# Substitutions in a minibinder against a Marfavirus DUF7320 protein

The target is a DUF7320 domain-containing protein from Marfavirus.

Target sequence: MYSDKTFTTSEFAELIPKFAQSLINKISERNPNAKLNVTQETPASYLFTVKGFKLEYYLIELLPNNHIQSTSVYAF

Starting minibinder: SLRKRYEKAIDRLFEILAPFPEVKREFLKLLAKTQKRQEEIVETEPEREVLKEFKSYLIEIRKIVEKLFKSEEDRRRFRRAFYKVLEELMQ

Predicted structure:
């Protein structure tokens, strides 16, 4: 989910519900019982936790250069 | 199961790190770098060897991120809580 576009903090925050909805849509067809949790870690970062058949973490950040970075970690 | 044991360990570590979001951020980014190796060993190795590998990289991550604590007290408290988590993971 990287691009050359830059975002303000406000624009970034407006994207978070869209990221959440995208994850929910992907997950719901395979595992409707999966749980999505979103935590604001700092004003410029959000952690998405998905607990379903797999354990997945997505850290979504607005970097100091105003680009968005996505880091994913998953376990089996 | 192995997944549930790992999940519990990570949940507890994230609880311990919640007051320190910059430390948690680095922990998570370092953890992400092990993802490819994790996938490989889960598919090919017995459970006890997988747990040993998890322990090993979590310790290496601990060594790096604990340097980010500004308080020696917080660093020592984190280290103690961290090893308690690892002890339970390895039971």

All structures and binding outcomes here are predictions from modelled interfaces, not measurements.

## 1. E7D/K24A

E7D/K24A was predicted to be severely damaging. In the starting binder, E7 on helix 1 lay against target L55, and K24 on helix 2 formed a salt bridge with target E41. Alanine cannot supply that charge, but the variant could not be placed reliably on the target, and the cost of each substitution remained unclear.

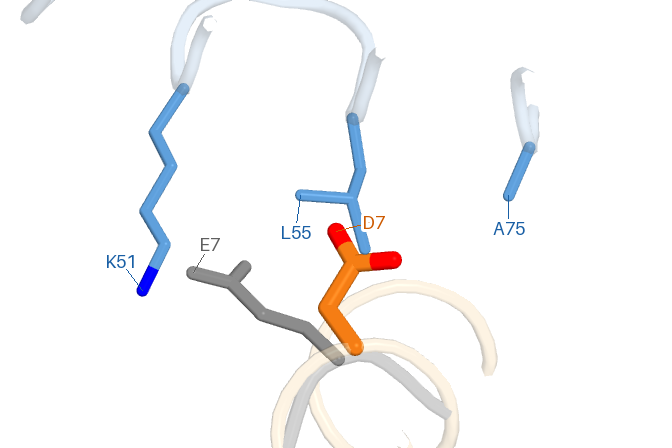
E7D, overlaid on the earlier pose near target K51, L55 and A75, with the old side chain gray, the new one orange and target residues blue. Only one of the repeated predictions is pictured each time, with dashes for its possible hydrogen bonds; the discussion ignores those that don't recur across predictions.

## 2. D11H/K24N

This pair gave a predicted loss. Binder D11 had formed a salt bridge with target K51, whereas histidine touched target L55 and hydrogen-bonded to Y57. At binder position 24, asparagine only grazed target E41. The new contacts, including one between binder R25 and target L59, apparently did not repay the missing charge pairs.

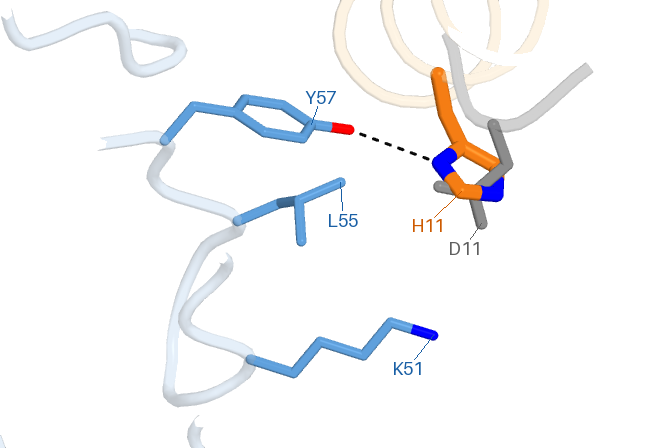
D11H with target K51, L55 and Y57.

## 3. R3A/I10L

R3A/I10L, both on helix 1, was predicted to be damaging. Alanine still touched target F76, as arginine had, while leucine made only glancing contact with target Y57 and A75, where isoleucine had rested against Y57. Either the smaller side chain at position 3 or the looser fit at 10 could have been responsible.

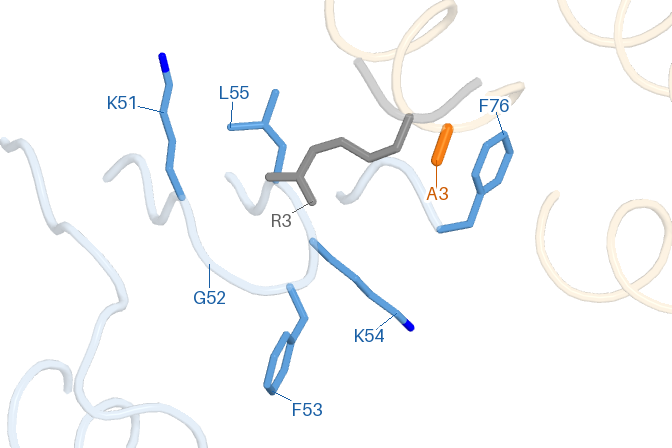
R3A beside target K51 through L55 and F76.

## 4. K29R

K29R alone produced a predicted loss. The binder's lysine on helix 2 had lain against target L59 and E61 while forming a salt bridge with E61. Arginine kept the bridge but lost the packing, suggesting that the fit of the side chain mattered as well as its charge.

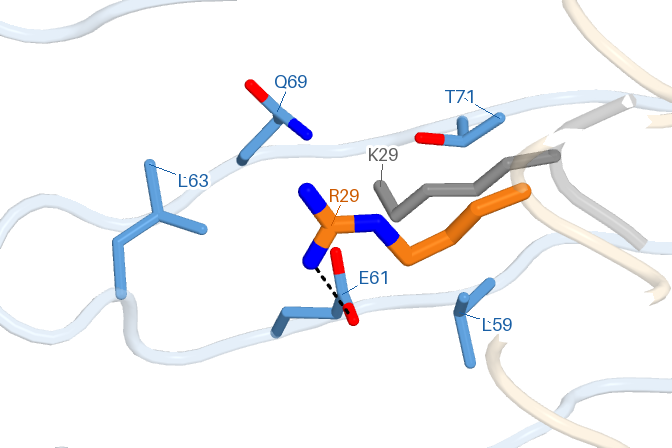
K29R with target L59, E61, L63, Q69 and T71.

## 5. R3L/E39V

A large predicted loss followed R3L/E39V. Leucine preserved the contact between binder position 3 and target F76. On helix 2, valine gave up the hydrogen bond from E39 to target Y74 and touched F76 instead. Nonpolar contact may have been a poor exchange for these polar groups, though neither substitution was tested alone.

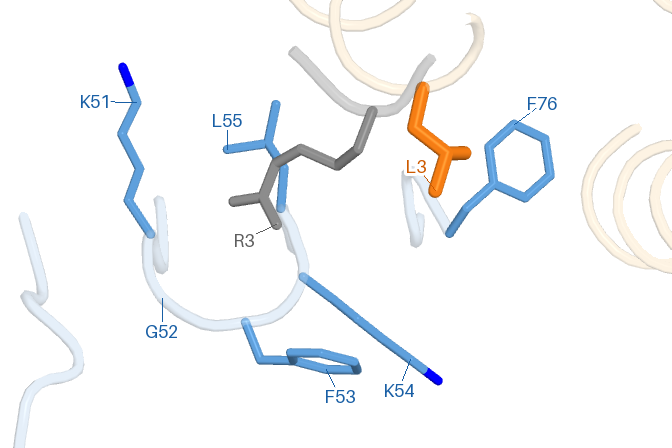
R3L near target K51 through L55 and F76.

## 6. R25E/K29M

R25E/K29M was predicted to be strongly damaging, and no trustworthy binding arrangement emerged. Binder R25 and K29, a turn apart on helix 2, had both formed salt bridges with target E61. The variant removed both positive charges and introduced a negative one, which plausibly turned attraction into repulsion.

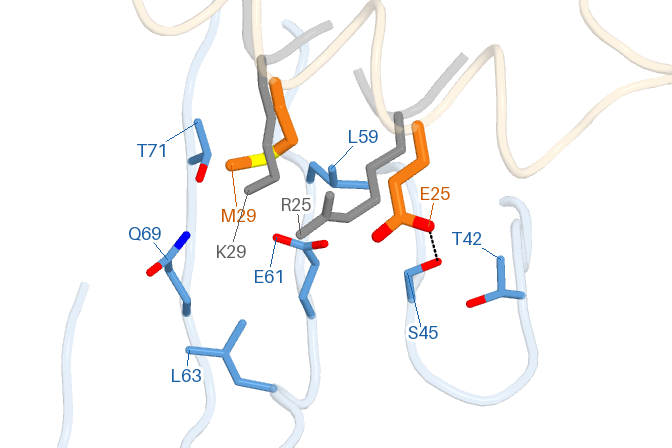
R25E/K29M with target T42, S45, L59, E61 and Q69.

## 7. E7D/L28F

The predicted loss for E7D/L28F was large. Binder D7 stayed against target L55 and added a hydrogen bond to its backbone. On helix 2, L28 had nestled among target L47, L59 and V73, and phenylalanine extended that reach to Y57, Y58, T71 and S72. The broader contact did not explain the loss, although a rigid ring might have crowded the site.

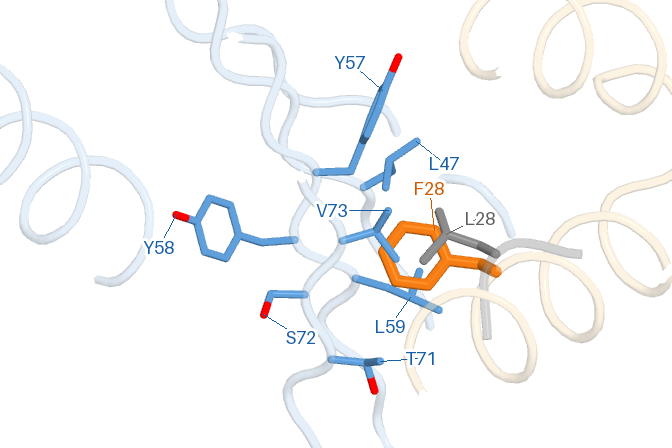
L28F among target L47, Y57, Y58, L59, T71, S72 and V73.

## 8. P21Y/L28D

P21Y/L28D was predicted to be highly damaging, leaving the binder's position uncertain. Binder P21 on helix 2 had only brushed target E41 and T42, while L28 had occupied the hydrophobic patch of target L47, L59 and V73. Burying aspartate there would be costly, though the bulky tyrosine could also have interfered.

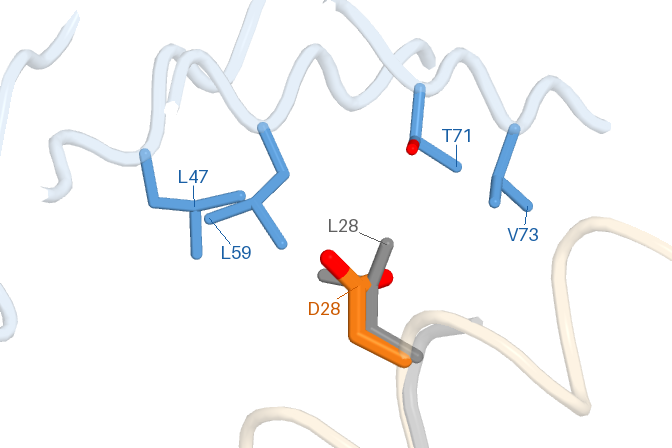
L28D, overlaid on the earlier pose, with target L47, L59, T71 and V73.

## 9. K24V/Q35N

K24V/Q35N brought a large predicted loss, with no dependable model of the complex. Both sites lay on binder helix 2. Valine could not reproduce the salt bridge from K24 to target E41, and asparagine shortened the side chain that had rested against target Y74. Both replacements also favor helices less, another possible cost.

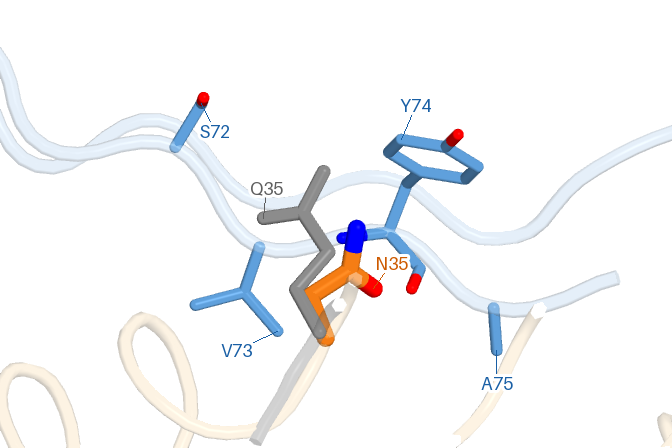
Q35N, overlaid on the earlier pose, beside target S72 through A75.

## 10. E7D

On its own, E7D was predicted to be damaging. The shorter binder side chain still touched target L55 and gained a hydrogen bond to its backbone, so the contacts offered no clear explanation. The loss was milder than in variants 1 and 7, implying that K24A and L28F had each added harm.

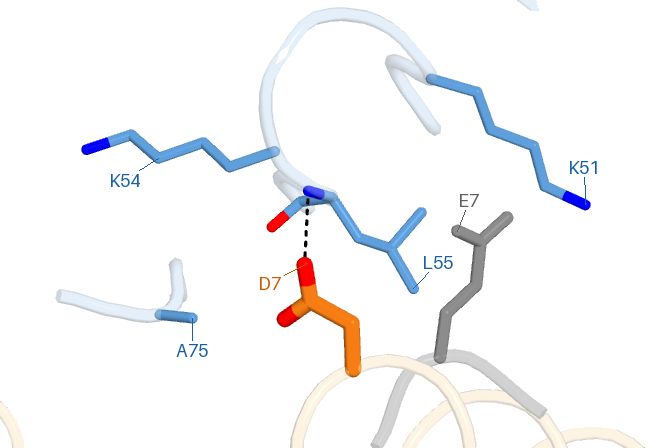
E7D with target K51, K54, L55 and A75.

## 11. I10L/R25M

I10L/R25M was predicted to be advantageous and replaced the starting binder as the best design so far. Leucine kept the contact of binder position 10 with target Y57. Methionine surrendered the salt bridge from R25 to target E61 and settled against target L59, while binder L28 lost touch with target V73.

With binder K29 still available to pair with E61, a flexible hydrophobic side chain may have served position 25 better than a second positive charge. I10L had also appeared in the unfavorable variant 3, but with a different partner, so neither substitution could take sole credit.

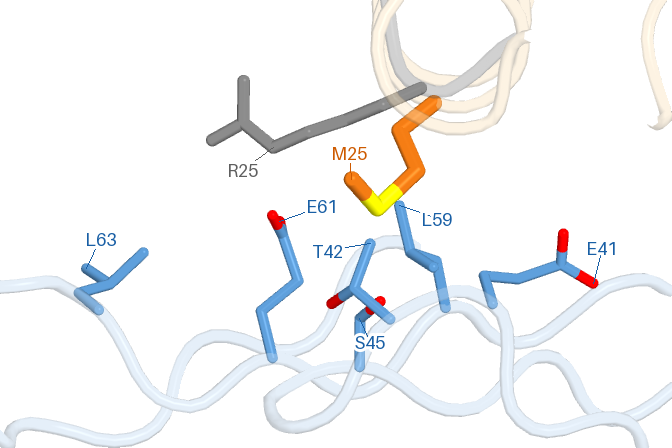
R25M with target E41, T42, S45, L59 and E61.

## 12. E22V/L28E

Added to the new best design so far, E22V/L28E gave a large predicted loss and could not be positioned with confidence. Binder E22 on helix 2 had scarcely reached target T42, whereas L28 now sat against target L47 and Y57. As in variant 8, an acid on this hydrophobic surface was the likelier culprit.

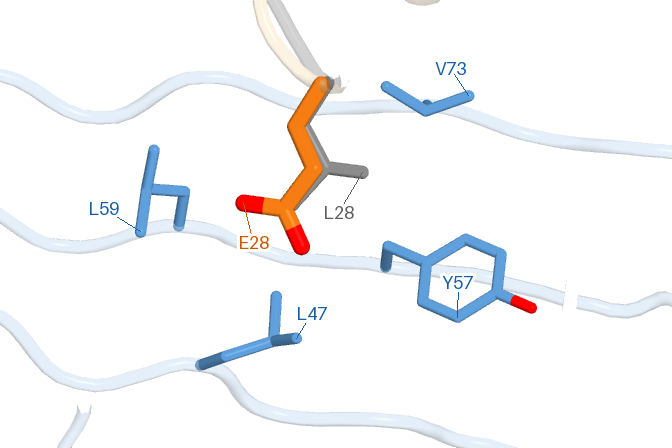
L28E, overlaid on the earlier pose, with target L47, Y57, L59 and V73.

## 13. R3Y/M25H

R3Y/M25H was predicted to be tolerated, with essentially no change, and was not carried forward. In the best design so far, binder R3 hydrogen-bonded to the backbone of target G52 and F53 and touched K54, L55 and F76. Tyrosine bonded to the backbone of F53, K54 and L55 and lay against F53, K54, A75 and F76.

Binder H25 kept methionine's contact with target L59 and added a hydrogen bond to E41. Elsewhere, binder E7 lost a salt bridge to target K51, and binder P21 lost contact with E41, so gains and losses may have cancelled.

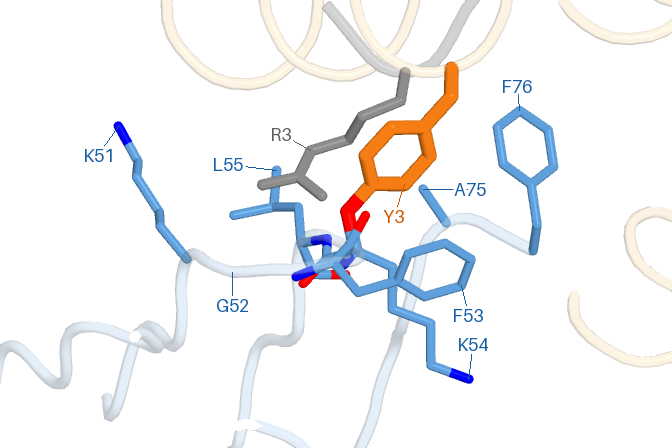
R3Y with target K51 through L55, A75 and F76.

## 14. R3Y/A32F

R3Y/A32F was predicted to be severely damaging. Binder Y3 again touched target F53, K54, A75 and F76, but without backbone hydrogen bonds. On helix 2, A32 had skimmed target T71, S72 and V73; phenylalanine pressed against T71 and V73, and binder P21 lost contact with target T42. Since R3Y had been tolerated alongside M25H, crowding at position 32 was a reasonable suspicion.

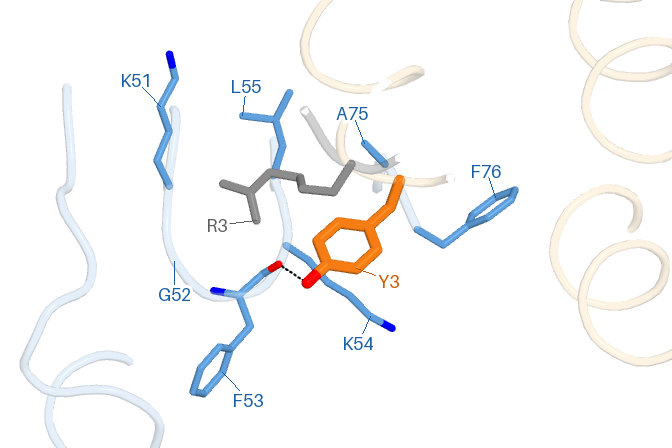
R3Y beside target K51 through L55, A75 and F76.

## 15. M25R/L28V

M25R/L28V resulted in a predicted loss. Arginine at binder position 25 touched target L59 and restored the salt bridge to E61. Valine at 28 also touched L59 but lacked leucine's contacts with target L47 and Y57, and the contacts of helix 1 shifted. Valine may have been too short, although removing methionine could also have contributed.

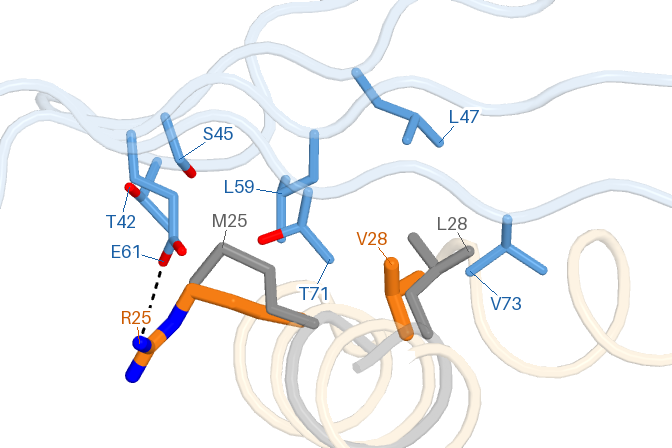
M25R/L28V with target T42, S45, L47, L59, E61, T71 and V73.

## 16. R77K

R77K was predicted to be tolerated, leaving the outcome about the same, and was not kept. Neither residue at this site on binder helix 4 made lasting contact with the target, and the charge was conserved. Binder R3 lost its contact with target F76, without evident consequence.

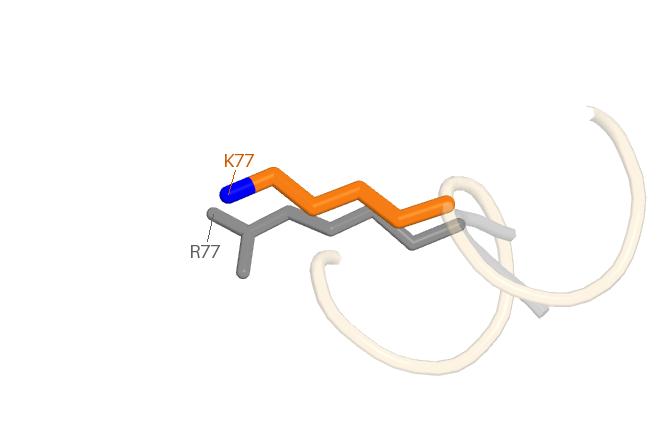
R77K, with no target residue near enough to be drawn.

## 17. F14M

F14M yielded a predicted gain and became the best design so far, retaining I10L/R25M. Methionine on binder helix 1 lay against target Y57, just as phenylalanine had. Binder R3 exchanged its backbone hydrogen bonds with target G52 and F53 for one with F76 and moved off L55. Binder E7 gained contact with target K54 and a hydrogen bond to the L55 backbone. The more flexible side chain may have let the helix settle more comfortably.

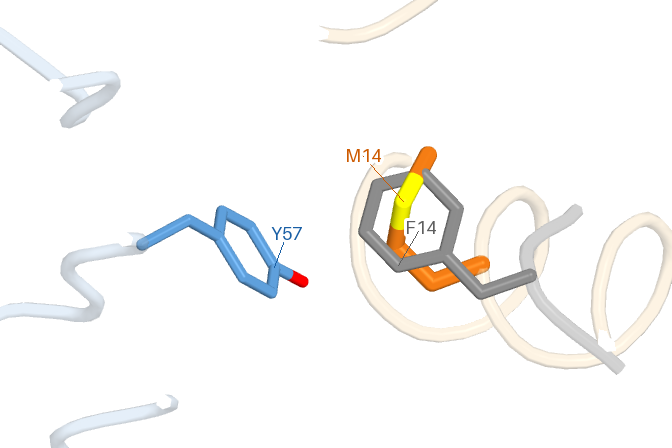
F14M beside target Y57.

## 18. Y6G/L28M

Y6G/L28M was predicted to be damaging and was set aside. Methionine matched the contacts that binder L28 now made with target L47, Y57 and V73. Glycine on helix 1, however, hardly reached target A75 and F76, which tyrosine had covered, and binder R3 and E7 lost their hold on F76 and A75, respectively. New contacts from binder L10 and E39 to target Y74 apparently did not compensate. Losing the ring, along with glycine's tendency to loosen helices, was the more plausible cause.

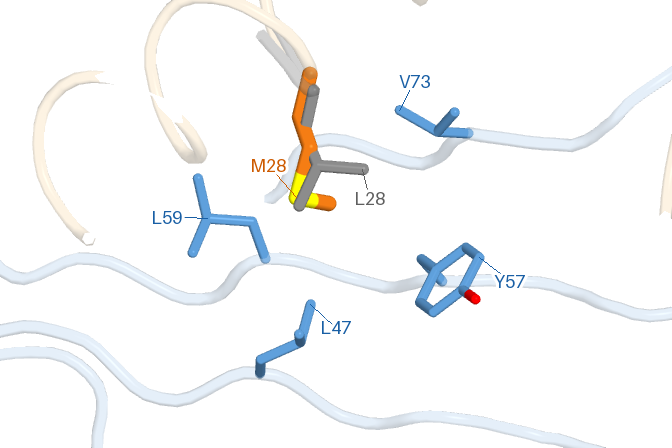
L28M with target L47, Y57, L59 and V73.

## The best design and what the target wants

Variant 17 was the best overall. It carried I10L/F14M/R25M, had a confidently modelled interface and showed a large predicted gain over the starting binder.

Final sequence: SLRKRYEKALDRLMEILAPFPEVKMEFLKLLAKTQKRQEEIVETEPEREVLKEFKSYLIEIRKIVEKLFKSEEDRRRFRRAFYKVLEELMQ

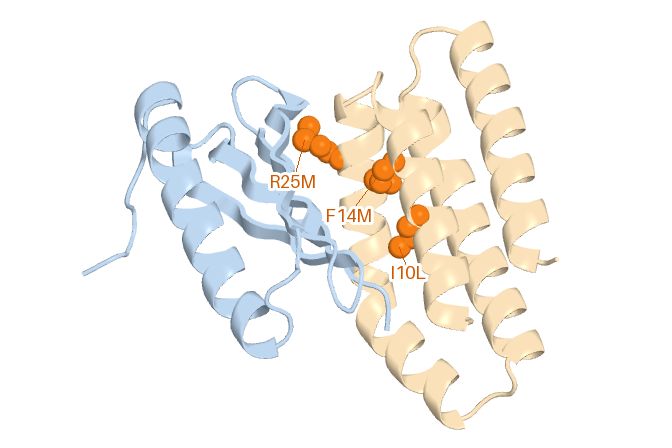
The final complex, with the target pale blue, the binder pale orange and side chains that differ from the start as orange spheres.

The predictions favored medium-sized hydrophobic side chains against the target's strands: binder L10 and M14 on target Y57, M25 on L59, and L28 on L47, Y57 and V73. Of the retained substitutions, only F14M was tested alone. Every variant replacing binder L28 fared worse, especially with an acid or a ring, though each carried a second substitution.

Around this center, the predictions favored keeping the charge pairs of binder D11 with target K51, K24 with E41, and K29 with E61. Lysine was preferred to arginine at 29, and glutamate to aspartate at 7, beside target L55. At the target's C-terminal end, the best design used binder Y6 to cover A75 and F76, and binder L2, R3, V42 and F54 added further contact with F76. Binder Q35 and Q38 hydrogen-bonded to the backbone of target Y74 and F76, respectively.

The predictions argued against removing both positive charges facing target E61 and, more tentatively, against a bulky residue at binder position 32 or glycine at 6. Extra contacts alone were no assurance of a predicted gain.